Scientist: The target is heme oxygenase from Acidobacteriota: MILKRLKEETRVQHEEVEAAVDVMNQMFDLDDYKRLLERFWSFYAAYEPALPVAELKVAGFDYLERVKLPLIEADAKVLGLERNDDGLELPDLSSVAKAFGSLYVIEGSTLGGQVISRHLKQHLDISTENGGAFYAGYGQQTGPMWKAFGECLTQFAEGKDVDDEIVESAKATFASITNWVGRKANSAAVNS

The starting design is a 94-residue minibinder: SLERFIRLLRVLIEELEEIIAADDDDDSEEDYEQKLSRILYKLKKIVEDYFEDELDDDDDDDYDYDAFEDAFDEIDELYDRVIEIARRKRRRRR

Here is the predicted structure of the unmutated complex.
């Protein structure tokens, strides 16, 4: 039930982030890809330390198996990226329910990352070792990792009065990403 | 379910074949990149919807790996051919 609510009730916010980020148009040029990845680097550098990892583990979800920041850092080193964190606003991650709702967005993004990873290889000759580790993500384990997350979230929410809190946290996380990563005009100003 | 997703991938294959067959001399590299962007967006949505539907089922039978993988392989081949066409248009712009 909670996973169906999440899919249905966050559809608008998901569409907004897709339009604002416009990721498929930014993957045809290496500099555009670098600028996008710099913004994700800033996001995950703030996001992952803010997660209540110990409390999530007590609730049955081990986020240490899912950390993405080392992947982005490896890409940043190879690609020579630079980070600017000014203006980044994170969603509220202060409860386990809020963290699970936020992670629905983060773990769900790994699904589309598989398509992006293939595109990076085909168009930019970028693979795991030369700048594409973040989007390669879990690789062939993407499906199993997503199923395991969904089971953890469902079991956590069962019998608790937290569904609204979870859904609102997912919406806030989409909005955070839209506002931070989707600033196309800001990216153009940086390049000029 | 799975048969639906394979059918959606076949629609994308047909769209890619039409792009290759059109070969319009007036199209620029950016025109082809925009066409590919639409294909990638649709493919991404199909993949995401597939994984979200998998949460309603607890075994791997819902994923016909052979047929699904064959469709993806065909998309990859056609995608590469469109990229080659787009790159040839780049020379005419310079």
């Amino acid at each position: 039930m909670i996973l169906k609510r999440l899919k249905e009730e966050t559809r608008v916010q998901h569409e907004e982030v897709e339009a604002a980020v416009d990721v498929m148009n930014q993957m045809f040029d290496l500099d555009d890809y670098k600028r996008l990845l710099e913004r994700f680097w800033s996001f995950y550098a703030a996001y992952e330390p803010a997660l209540p990892v110990a409390e999530l583990k007590v609730a049955g979800f081990d986020y240490l198996e899912r950390v993405k920041l080392p992947l982005i850092e490896a890409d940043a080193k190879v690609l020579g990226l630079e980070r600017n964190d000014d203006g980044l606003e994170l969603p509220d991650l202060s409860s386990v329910a809020k963290a699970f709702g936020s992670l629905y967005v983060i773990e769900g993004s790994t699904l589309g990352g598989q398509v992006i990873s293939r595109h990076l290889k085909q168009h930019l000759d970028i693979s795991t070792e030369n700048g594409g580790a973040f989007y390669a993500g879990y690789g062939q384990q993407t499906g199993p990792m997503w199923k395991a997350f969904g089971e953890c979230l469902t079991q956590f929410a069962e019998g608790k009065d937290v569904d609204d809190e979870i859904v609102e946290s997912a919406k806030a996380t989409f909005a955070s990403i839209t506002n931070w990563v989707g600033r196309k005009a800001n990216s153009a100003a940086v390049n000029s | 379910s799975l048969e639906r997703f394979i059918r959606l991938l076949r629609v994308l294959i047909e769209e890619l074949e039409e792009i290759i067959a059109a070969d319009d001399d007036d199209d620029s590299e950016e025109d082809y990149e925009q066409k590919l962007s639409r294909i990638l967006y649709k493919l991404k949505k199909i993949v995401e919807d597939y994984f979200e539907d998998e949460l309603d089922d607890d075994d791997d039978d819902d994923y016909d790996y052979d047929a699904f993988e064959d469709a993806f392989d065909e998309i990859d081949e056609l995608y590469d051919r469109v990229i080659e066409i787009a790159r040839r248009k780049r020379r005419r712009r310079r």

How does it sit?

Colleague: Its second helix runs from target F28, across V115, to L111 and W146, while its third lies along target R118, H119, Q122 and H123. All the structures and outcomes here are computed, not measured.

Scientist: Binder F51 touches target L111, G143 and W146, and the backbone of D76 hydrogen-bonds to target Q122. How do F to Y at position 51 and D to F at position 76 compare with the start?

Colleague: The mutant probably outperforms it and becomes the baseline. Y51 reaches target T142, and F76 lies against target V115, R118 and Q122. Covering more surface may help, though neither mutation is tested alone.

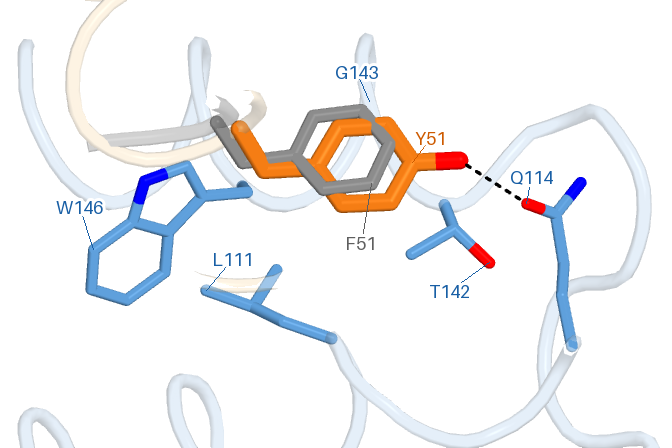
F to Y at position 51 near target L111, T142 and W146, with the old side chain gray, the new orange and target residues blue. The close-ups each come from a single predicted structure, whose polar contacts are dashed; only those that persist from model to model count as bonds in the text.

Scientist: Do E to K at position 33, L to E at 43 and D to E at 80 make a better or worse binder? E33 touches target F28 and H123, L43 target V115, and D80 target Q122.

Colleague: A worse one, by prediction. K33 loses target H123, and E43 hydrogen-bonds to target H119 while Y79 stops doing so. Putting a charge against nonpolar target V115 may be costly.

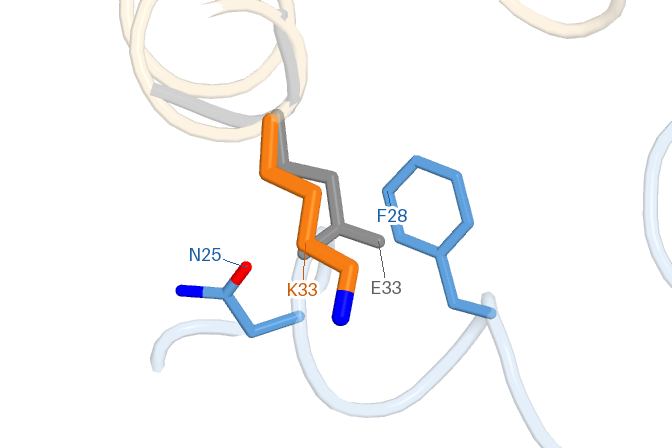
E to K at position 33 near target N25 and F28, with the old binder laid onto the new pose.

Scientist: Rank E to I at position 52 and D to E at 73 against the baseline. The old residues form salt bridges with target K7 and R118, respectively.

Colleague: They look equivalent in the predictions, so the baseline stays. E73 keeps its bridge, while I52 rests against target K7 and L111, perhaps trading charge pairing for comparable nonpolar contact.

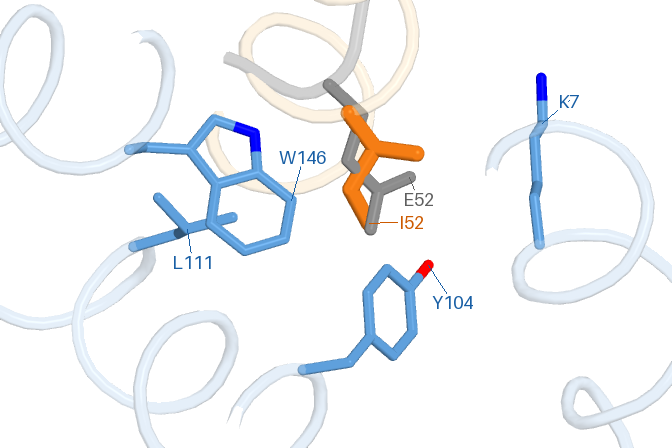
E to I at position 52 near target K7 and L111.

Scientist: Would E to Q at position 48, E to D at 52, E to L at 54 and D to E at 57 hurt? E48 touches target L111 near the like-charged target E18, E52 pairs with target K7, and the others graze target K147.

Colleague: No, the predicted interaction stays about the same. Q48 still touches target L111, while D52 loses the salt bridge. Less repulsion from target E18 may offset that loss.

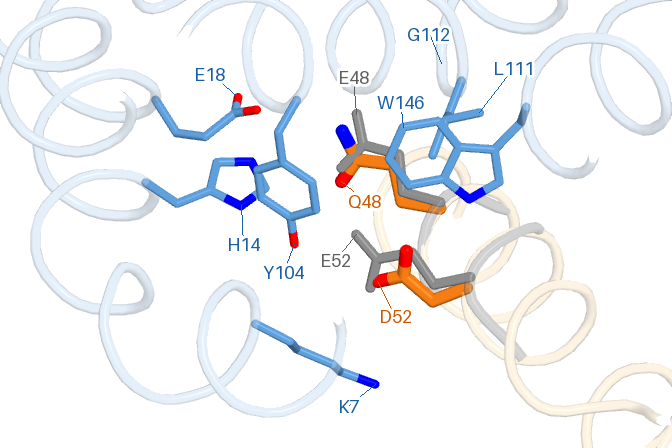
E to Q at position 48 and E to D at 52 near target K7, E18 and L111.

Scientist: L36 rests on target F28, and D73 pairs with target R118. Do L to K at position 36 and D to L at 73 strengthen binding?

Colleague: No, predicted binding weakens sharply. K36 leaves target F28, and L73 cannot form a salt bridge. Each site probably loses the chemistry that suits it.

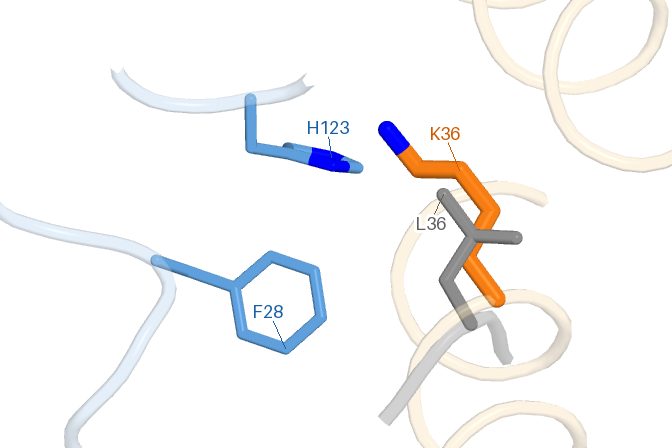
L to K at position 36 near target F28 and H123.

Scientist: Evaluate S to A at position 37, K to V at 44 and I to N at 83. S37 contacts target N25 and F28, K44 pairs with target E18, and I83 grazes target H123.

Colleague: This mutant probably outperforms the baseline, and it carries forward. A37 nestles against target M24 and F28, V44 meets target V115 and I116, and N83 hydrogen-bonds to target H123. Together these apparently outweigh the lost salt bridge.

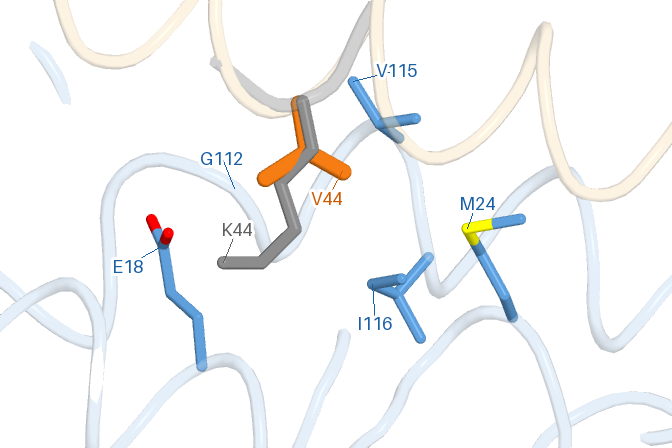
K to V at position 44 near target E18, V115 and I116.

Scientist: Is it better or worse with E to I at position 52, L to A at 55, F to L at 72 and N to A at 83? E52 pairs with target K7, L55 touches target L3, W146 and K147, F72 meets target V115, and N83 bonds to target H123.

Colleague: Worse, the predictions say. I52 adds nonpolar contact, but the other three lose most or all of their hold, probably because they are too small to reach.

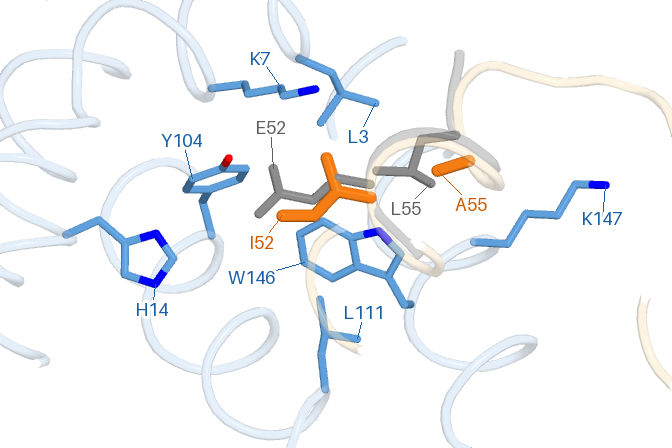
E to I at position 52 and L to A at 55 near target L3, K7 and W146.

Scientist: Where do Y to S at position 63, E to Y at 69 and F to L at 76 rank? Y63 touches target G143 and P144, E69 has no lasting contact, and F76 covers target V115, R118 and Q122.

Colleague: The baseline is predicted to bind far more strongly. S63 and Y69 make no stable contact, and L76 keeps only target R118. Thinning two patches at once may explain the drop.

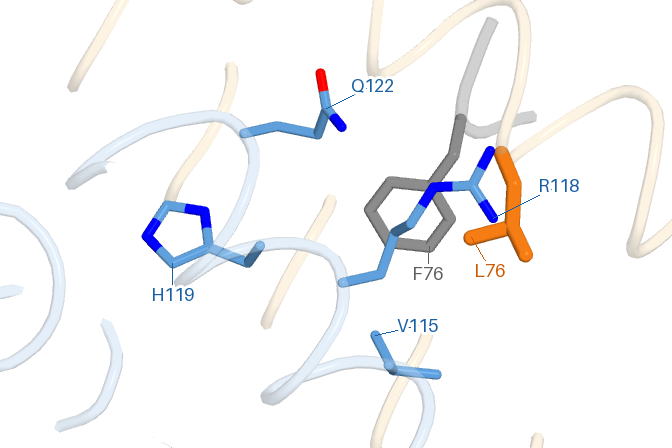
F to L at position 76 near target V115, R118 and Q122.

Scientist: Are L to F at position 36, E to D at 48 and Y to F at 63 likely to hurt? L36 touches target F28, E48 sits near target E18, and Y63 meets target G143 and P144.

Colleague: Yes, the predicted harm is large. F36 still meets target F28, but neighboring E33 loses its contacts, as does F63, and D48 stays near the like charge. The bulkier F36 may crowd its end of the interface.

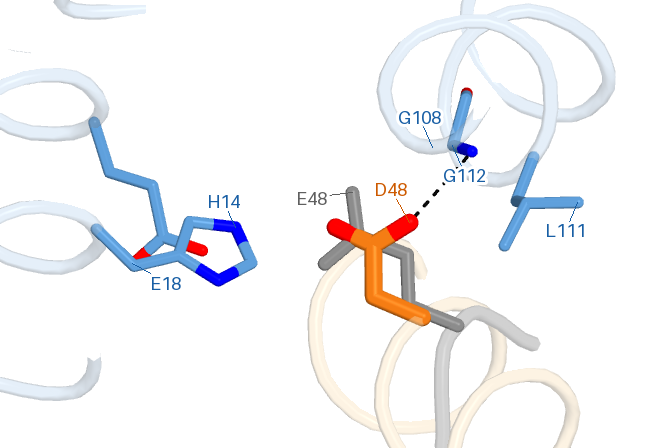
E to D at position 48 near target E18 and G112.

Scientist: Does binding strengthen with Y to M at position 50, E to I at 52, D to E at 73 and A to I at 86? E52 and D73 pair with target K7 and R118, while the others have no regular partner.

Colleague: Yes, stronger binding is predicted, making this the baseline. I52 meets target K7 and L111, E73 keeps its bridge, and I86 reaches target H123. The mutations at 52 and 73 were neutral together earlier, so I86 is a plausible contributor, though M50 could act indirectly.

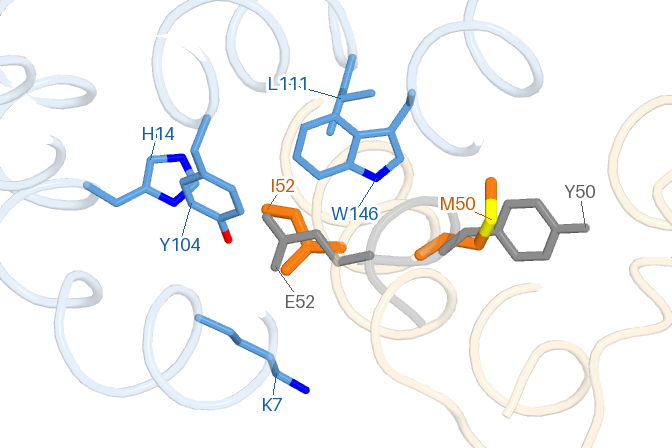
E to I at position 52 and Y to M at 50, with target K7, L111 and W146.

Scientist: Evaluate L to A at position 36, A to S at 37, E to L at 48 and E to M at 73. The first two touch target F28, E48 touches target L111, and E73 pairs with target R118.

Colleague: It probably falls far below the baseline. No reliable placement emerges, so blaming lost packing or charge pairing is only a guess.

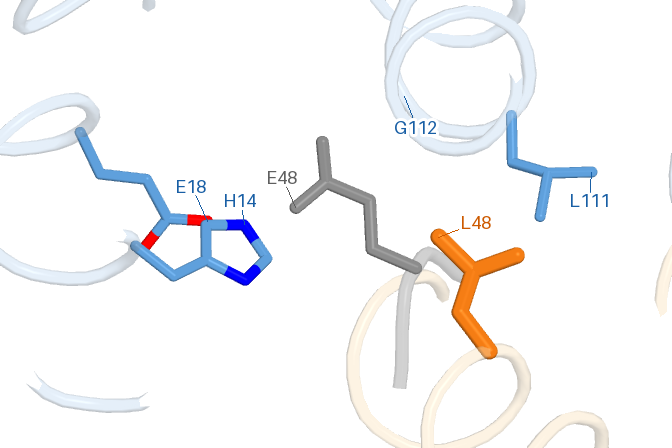
E to L at position 48 near target E18 and L111.

Scientist: Better or worse with L to V at position 12, D to H at 80 and R to K at 87? L12, in the first helix, has no lasting target contact, and the others hydrogen-bond to target Q122.

Colleague: Much worse, by prediction, with an arrangement too uncertain for contacts to explain it. Valine favors helices less than leucine and might unsettle the binder's fold.

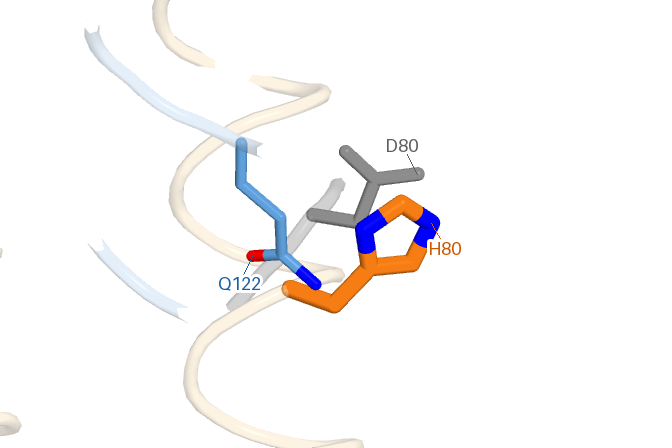
D to H at position 80 near target Q122, with the mutant laid onto the earlier pose.

Scientist: Rank E to D at position 33, A to K at 37, R to V at 38 and K to H at 45. E33 touches target H123, A37 meets target M24 and F28, R38 grazes target M24, and K45 pairs with target E18.

Colleague: Predicted binding is about level with the baseline. D33 loosens, but K37 keeps the packing and hydrogen-bonds to target N25, while H45 hydrogen-bonds to target E18. Gains and losses may cancel.

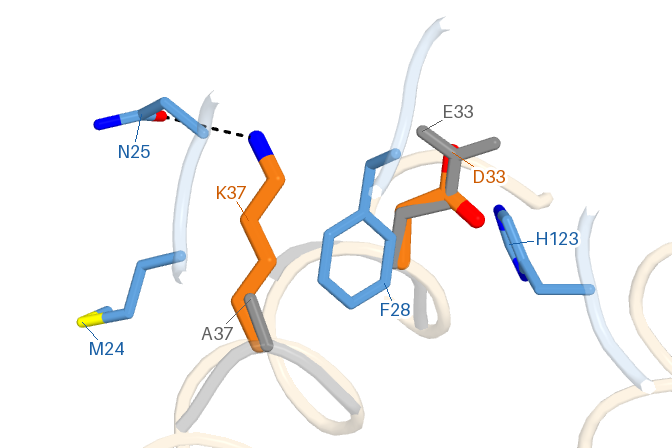
A to K at position 37 and E to D at 33 near target M24, N25, F28 and H123.

Scientist: Would E to S at position 48, L to A at 55, D to N at 58 and D to Q at 80 hurt? E48 touches target L111, L55 the patch around target W146, and D80 target Q122. D58 has no regular partner.

Colleague: Yes, probably severely. The complex has no dependable modelled arrangement. Shortening the side chains at 48 and 55 may remove needed packing.

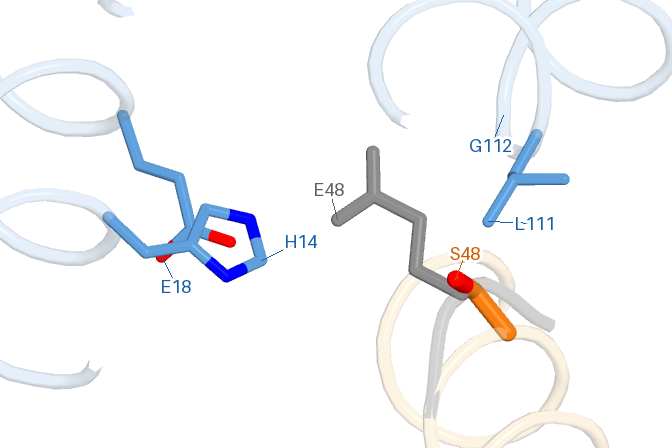
E to S at position 48 near target E18 and L111, with the mutant laid onto the earlier pose.

Scientist: Do K to P at position 45, D to G at 53, F to M at 76 and D to A at 80 strengthen binding? K45 and D53 pair with target E18 and K7, F76 covers target V115 and R118, and D80 touches target Q122.

Colleague: No, predicted binding roughly matches the baseline. Both salt bridges go, suggesting they are dispensable. M76 still touches target R118, and the backbones at 76 and 80 still bond to target Q122, which may suffice.

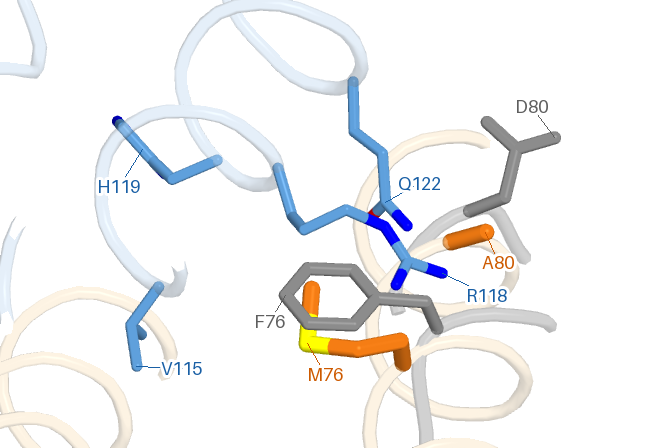
F to M at position 76 and D to A at 80 near target V115, R118 and Q122.

Scientist: How do L to M at position 43, D to H at 80 and R to K at 87 compare? L43 touches target V115, and the others bond to target Q122.

Colleague: They probably match the baseline. M43 keeps the packing and H80 the backbone bond, while K87 only grazes target Q122. This points toward V12 as the trouble in the earlier mutant sharing H80 and K87.

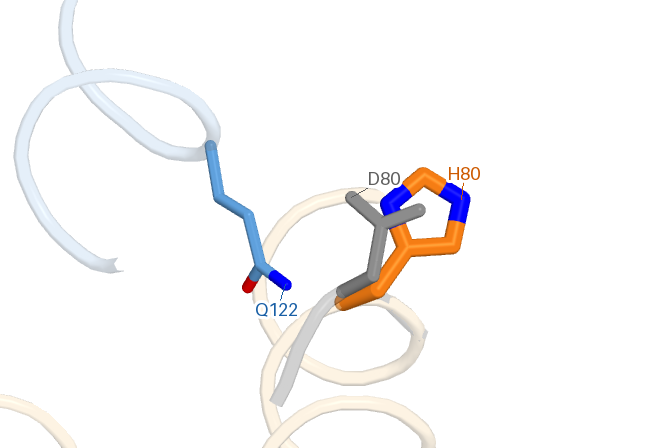
D to H at position 80 near target Q122.

Scientist: V47 touches target V115, and Y51 spans target L111, T142, G143 and W146. Do V to I at position 47 and Y to T at 51 make a better or worse binder?

Colleague: A far worse one is predicted. The binder shifts, I47 loses contact, T51 meets target W146 and K147, and L36 and A37 leave target F28. The aromatic ring may help seat the helix, though I47 could share the blame.

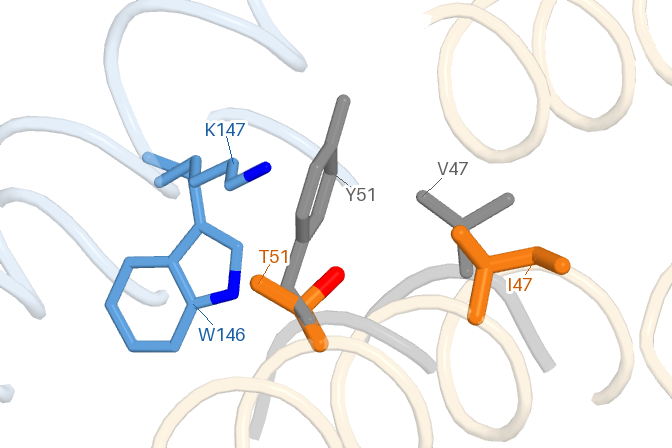
Y to T at position 51 and V to I at 47, with target W146 and K147 and the old binder laid onto the new pose.

Scientist: Rank D to P at positions 56 and 58, E to Y at 73 and F to Y at 76. D56 grazes target L3, K4 and K7, D58 lacks a partner, E73 pairs with target R118, and F76 covers target V115 and R118.

Colleague: The baseline is expected to bind far more strongly, and the mutant cannot be placed reliably. Prolines may distort the helix end and loop, and Y73 gives up the charge that suits target R118.

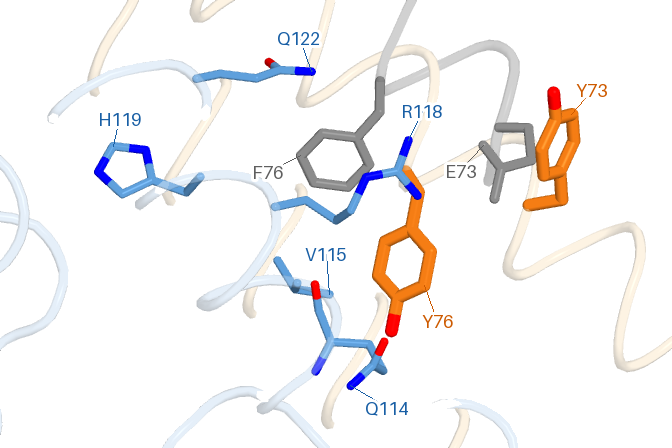
F to Y at position 76 and E to Y at 73 near target V115, R118 and Q122, with the mutant laid onto the earlier pose.

Scientist: Which design is best overall?

Colleague: The baseline carrying A37, V44, M50, Y51, I52, E73, F76, N83 and I86. It is predicted to be far better than the start, with a confidently modelled interface: SLERFIRLLRVLIEELEEIIAADDDDDSEEDYEQKLARILYKLVKIVEDMYIDELDDDDDDDYDYDAFEDAFEEIFELYDRVNEIIRRKRRRRR

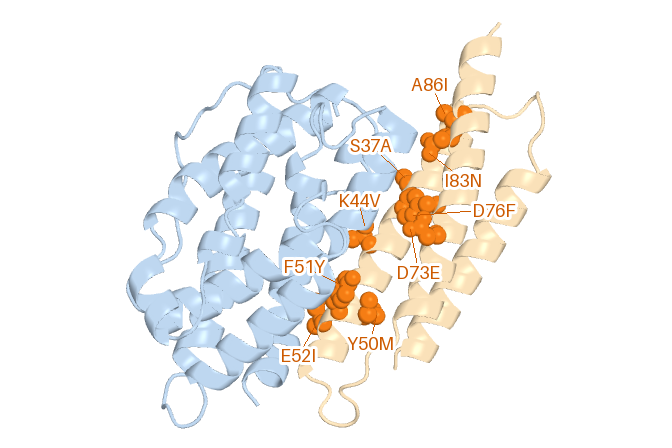
The final complex, with the target pale blue, the binder pale orange and side chains that differ from the start as orange spheres.

Scientist: What does this target want from a binder?

Colleague: The predictions favor a largely nonpolar second-helix face: leucine at 36 against target F28, hydrophobic residues at 43, 44 and 47 around target V115, and an aromatic at 51 with leucine at 55 around target W146. On the third helix, they favor an acid at 73 and phenylalanine or methionine at 76 for target R118, with a hydrogen-bonding residue at 83 and a nonpolar one at 86 for target H123. Salt bridges to target K7 and E18 look negotiable.

They disfavor mutants that replace L36, put a charge at 43, shorten 48, 51 or 55, remove the acid at 73, or risk the fold at 12, 56 and 58. Because the mutations come in groups, each of these preferences remains an inference.